Interviewer: What is the target?

Designer: An acyl-CoA thioesterase from an unclassified bacterium, possibly just one domain of it. The site is mostly loops, mixing hydrophobic residues with lysines. All structures and binding effects here are predictions from modelled interfaces, not measurements.

Interviewer: The target sequence is: MISYTFSTKVFYKDIDKMGIVYYSRYLEFFEQARTETLNNINLKIKNLEILGFYLPVIKVECTYLKSVRLEDIINIKCRIFSIPKSKLRFDYDVYKNDEKVKVASGFTEHAFLNIKKNKPVKPPTSLLNKIKAYF

The starting 70-residue minibinder is: SEEELRRRLRRAIDREPRYDSSRLSAEDIDDILDYAAVVDAYQRIYGPSEPYSRREVWREAFEVWRESQR

How do they meet?

Designer: The binder's second helix lies across target I58, K85 to K87, L113 and P120, while its third helix and tail reach target V121 and K122. Each design modifies the template, meaning the best design so far.

Interviewer: What happens with V38T, Y42K, E60Q and S68T?

Designer: Predicted affinity decreases sharply, and no reliable binding mode emerges. Binder V38 and Y42 cover largely hydrophobic surface, including target I58, L113 and P120, so polar replacements may suit it poorly, though no substitution is isolated.

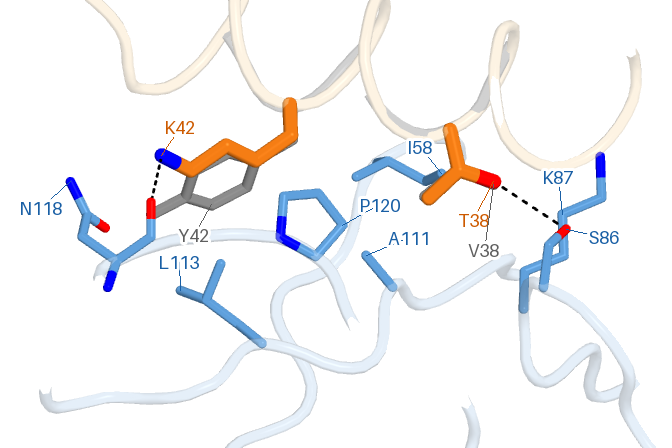
Y42K and V38T near target I58, L113 and P120, with old side chains gray, new ones orange and target residues blue. In every panel, a dashed line is a polar contact in that particular model; only those that persist from model to model count as bonds in the text.

Interviewer: And V38Y alone, in the second helix?

Designer: Computed binding goes far down, without a credible placement. The valine nestles among target I58, S86, K87, A111 and P120, where a ring probably cannot fit.

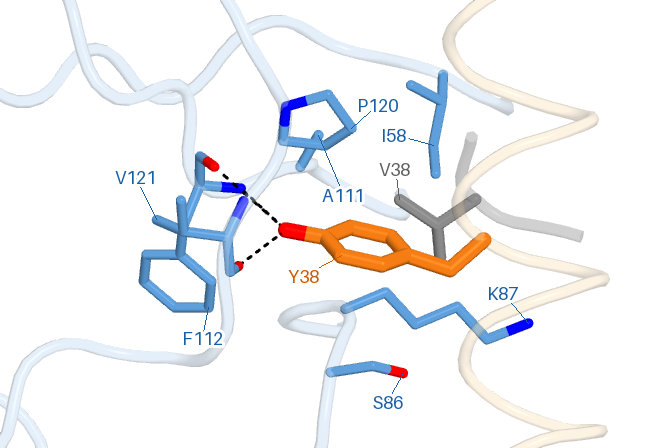
V38Y beside target I58, K87 and A111.

Interviewer: How about D31Y, E60L, V64I and Q69Y?

Designer: Predicted affinity increases, making this the template. Binder Y31 trades a salt bridge with target K85 for packing against it. I64 extends from target V121 to P120, Y69 gains target K122 and L128, and L60 makes no lasting contact. Broader nonpolar contact may help, but the credit belongs to the group.

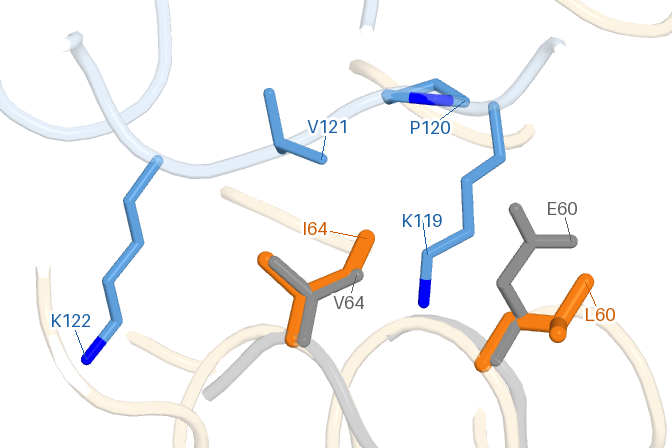
V64I and E60L near target P120 and V121.

Interviewer: What does V38A do?

Designer: It underperforms badly in silico, with no dependable pose. Alanine presumably underfills the hollow by target I58 and A111. Together with the tyrosine result, that suggests a narrow size preference.

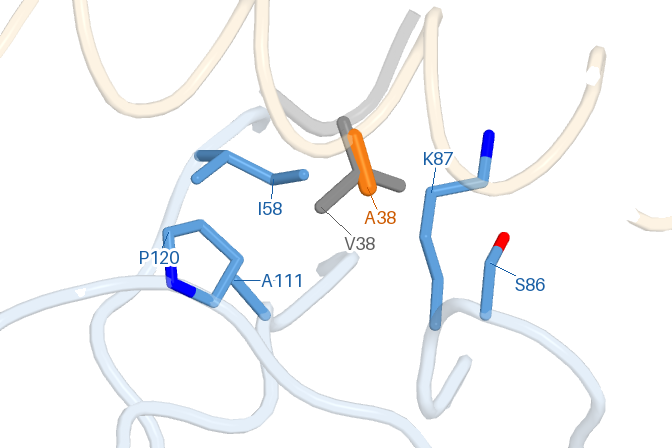
V38A beside target I58, S86 and A111.

Interviewer: And Y42W, I45A and W65F?

Designer: Predicted affinity is higher, and all three carry forward. Binder W42 gives up target P56 and a hydrogen bond to N118, but its broader ring lies against L113, N118, K119 and P120, a plausible benefit. A45 releases target I58, while F65 keeps the backbone hydrogen bond to target K122.

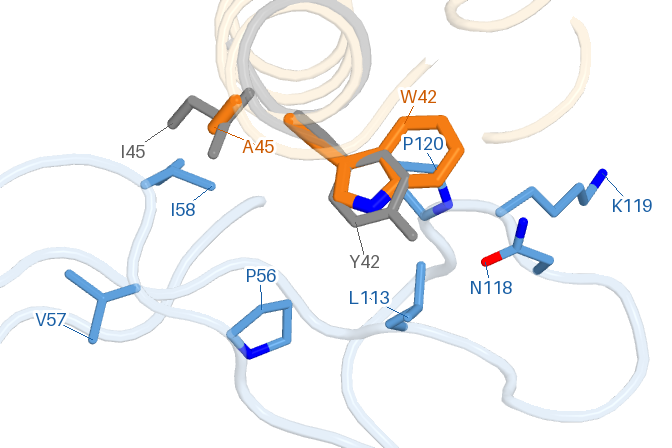
Y42W and I45A near target I58, L113 and P120.

Interviewer: What about Y31F, Y35L, A41Y and E67D?

Designer: Computed binding goes down steeply, and the placement becomes uncertain. The template's residues touch target K85, S86 and I58, and binder E67 pairs with target K119. Crowding at 41 or a shorter acid at 67 could hurt, but the cause is unresolved.

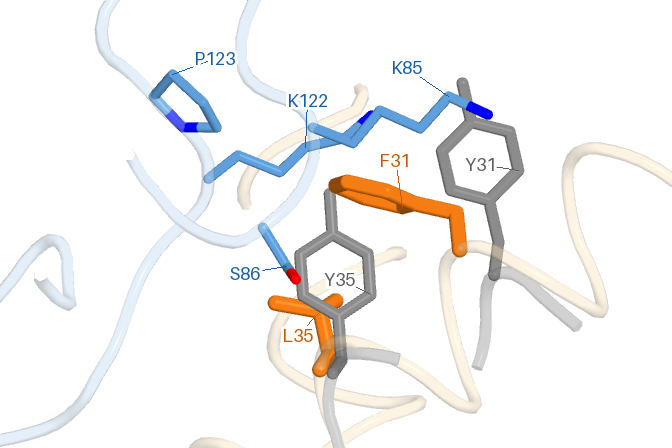
Y35L and Y31F near target K85 and S86.

Interviewer: Suppose we take Y31F, V39Y, Y69H and R70I?

Designer: Predicted affinity is much lower. Binder F31 retains target K85, and Y39 adds target K119 to P120. However, H69 loses target K122 and L128, I70 sits free, and binder I64 and F65 disengage. The binder's far end seems to loosen.

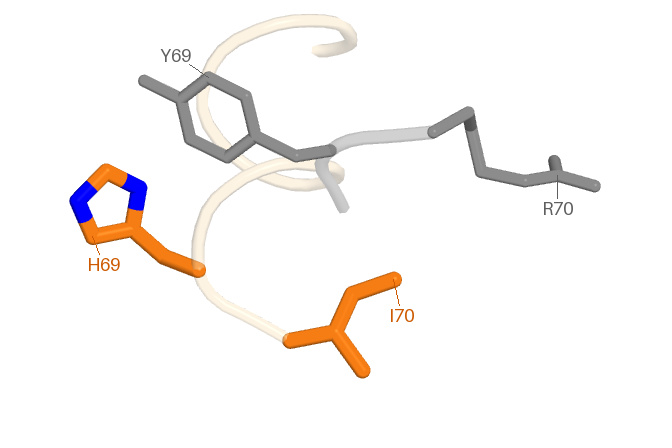
Y69H and R70I, with the old binder overlaid on the new pose and no target residue near enough to draw.

Interviewer: And V39I, Y69Q and R70S?

Designer: That design falls far short of the template in silico. Binder I39 still meets target P120, but Q69 and S70 have no stable contacts, and E67 loses its salt bridge to target K119. Removing the tail's ring may cost an anchor.

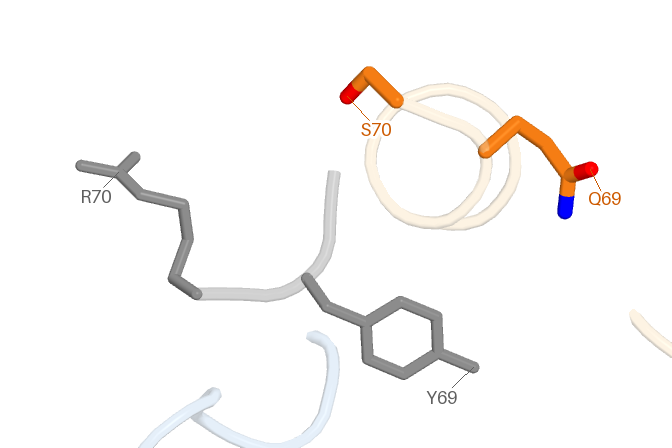
Y69Q and R70S, with the old binder superimposed on the new pose and no target residue within drawing range.

Interviewer: How do Y31M, V38I, W42F and E63Q fare?

Designer: Predicted affinity decreases greatly. Binder M31 keeps target K85, I38 adds target P120, and Q63 loses only a glancing contact. F42 regains target P56 but gives up N118 and K119. The smaller ring may matter, though the contacts hardly explain so large a drop.

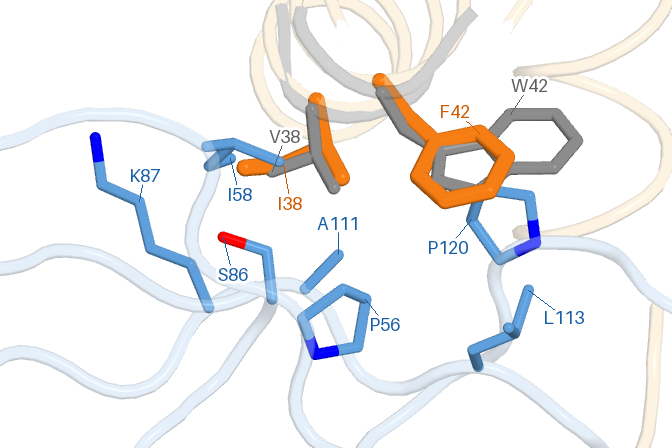
V38I and W42F near target I58, L113 and P120.

Interviewer: What of Y35E, F65V and R70N?

Designer: Computed binding goes down heavily. Binder E35 keeps only target S86, forming no salt bridge with the nearby lysines. V65 loses the backbone bond to target K122, which N70 merely grazes. Binder E67 and Y69 also lose contacts, again suggesting a loosened tail.

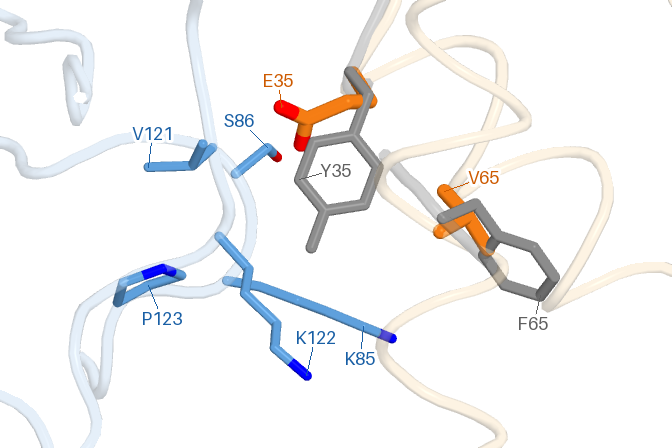
Y35E and F65V near target S86 and K122.

Interviewer: And D34N, A41R and W42A, all in the second helix?

Designer: They underperform by a wide margin in silico, and the binder shifts. Its N34 is unengaged, and A42 only brushes the surface tryptophan covered, probably leaving a gap. R41 forms a salt bridge with target E109 but approaches the positive K87.

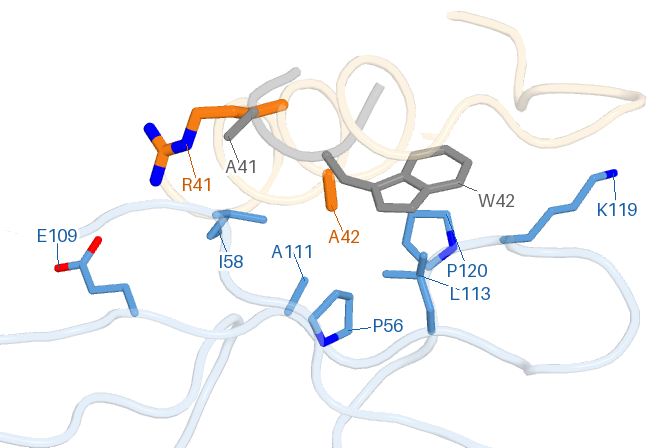
W42A and A41R near target E109, L113 and P120.

Interviewer: What about D34N with E67S, Y69I and R70Y in the tail?

Designer: Predicted affinity is far lower. Binder S67 keeps its backbone bond to target K122 but cannot pair charges with K119. I69 loses target K122 and L128, and the faint contacts of N34 and Y70 seem poor compensation.

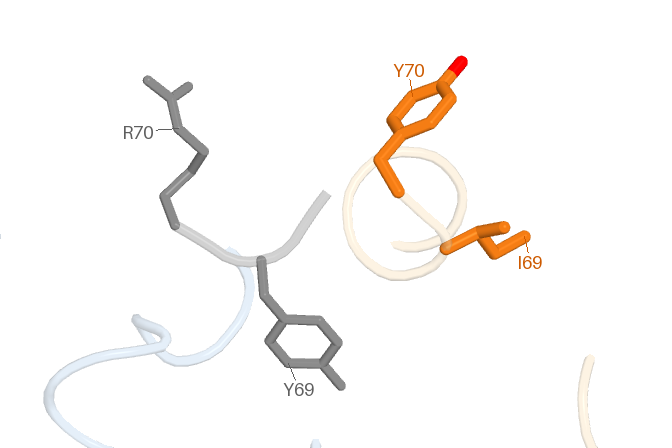
R70Y and Y69I, with the old binder laid over the new pose and no target residue close enough to show.

Interviewer: How about Y31L, A41R and I64F?

Designer: Computed binding goes down markedly. Binder L31 scarcely reaches target K85, and F64 leaves target P120 and V121 for K122. R41 again pairs with target E109, but repulsion from nearby K59 and K87 may offset that.

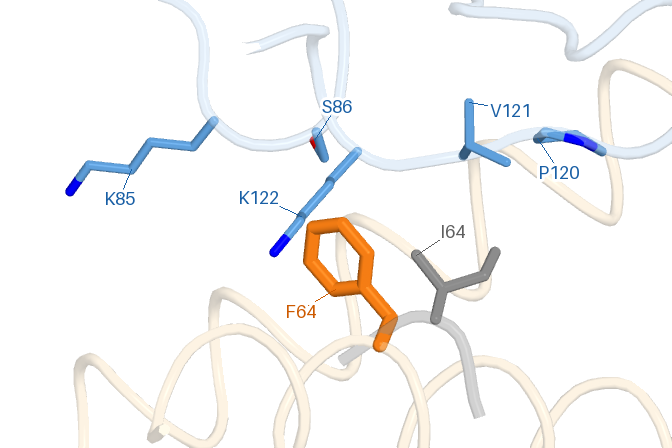
I64F near target P120, V121 and K122.

Interviewer: And R70L, at the binder's tip?

Designer: Predicted affinity is essentially unchanged, so the template stays. Where arginine skims target P124 and T125, leucine touches F53 and forms a backbone hydrogen bond with T125. Contacts at a probably mobile chain end may count for little.

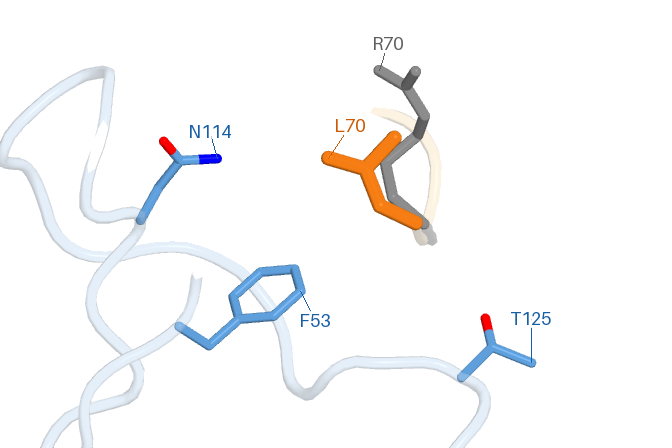
R70L near target F53 and T125.

Interviewer: What does Y35L do alone?

Designer: It outperforms the template in silico and replaces it. Leucine keeps target S86 but gives up K122 and the hydrogen bond to K85's backbone. Binder Y31 takes over that bond and also reaches S86, so the smaller neighbour may let it settle closer. The earlier design containing Y35L also had Y31F, which lacks the necessary hydroxyl.

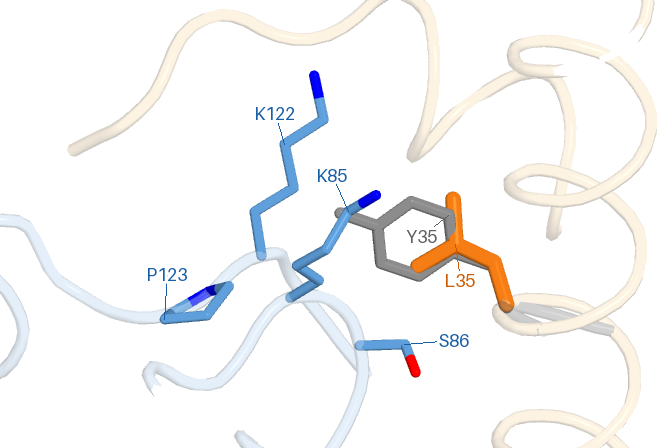
Y35L beside target K85, S86 and K122.

Interviewer: And Y69I alone?

Designer: Predicted affinity decreases. Isoleucine touches target K122 and T125 but misses L128, suggesting that tyrosine's longer reach matters.

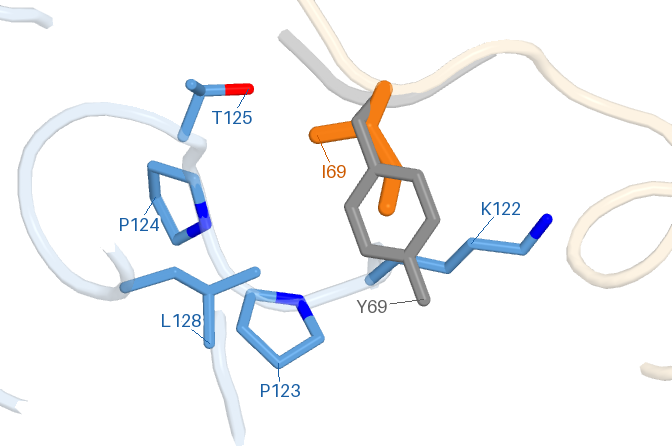
Y69I near target K122, T125 and L128.

Interviewer: What about Y31R?

Designer: Computed binding goes down sharply. Arginine loses tyrosine's hydrogen bond and packing at target K85 and S86, perhaps repelled by the lysine. Binder Y69 and R70 lose their contacts too.

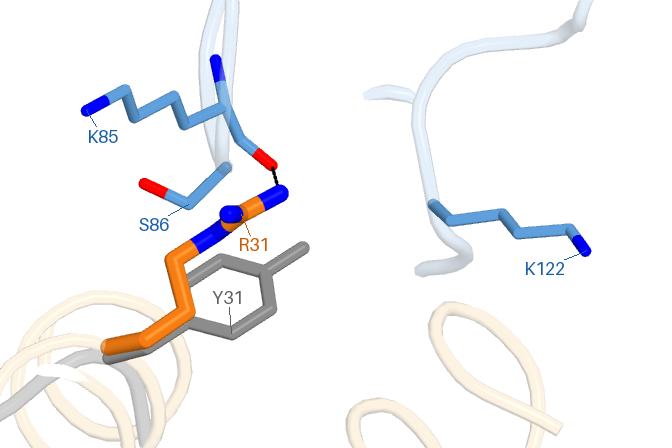
Y31R near target K85 and S86.

Interviewer: Which design comes out best overall?

Designer: The one carrying D31Y, Y35L, Y42W, I45A, E60L, V64I, W65F and Q69Y. Its modelled interface is confident, and its predicted affinity is far higher than at the start.

Its sequence is: SEEELRRRLRRAIDREPRYDSSRLSAEDIDYILDLAAVVDAWQRAYGPSEPYSRREVWRLAFEIFRESYR

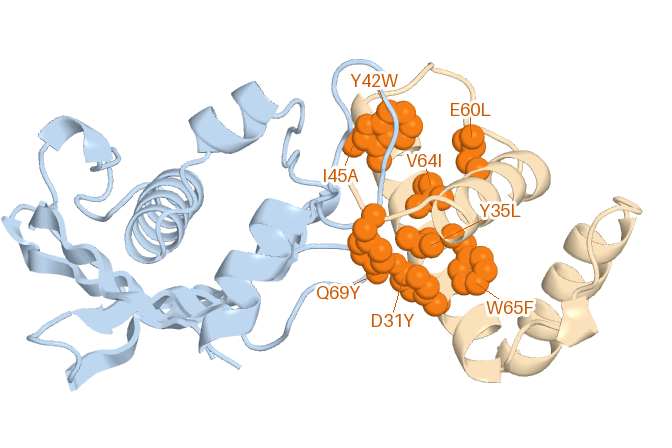
The final complex, with the target pale blue, the binder pale orange and side chains differing from the start as orange spheres.

Interviewer: What does this target want from a binder?

Designer: The predictions favor closely fitted nonpolar side chains with a few polar anchors. Single substitutions support valine at binder 38 against target I58 and A111, tyrosine at 31 bonding to target K85's backbone, leucine beside it at 35, and tyrosine at 69 spanning target K122 and L128.

Grouped substitutions suggest, less firmly, tryptophan at 42 over target L113 and P120, isoleucine at 64 against target V121, glutamate at 67 facing target K119, and a small residue at 41. The predictions argue against greatly resizing 38, shrinking 42, removing the ring at 69, or placing positive charge beside the target's lysines.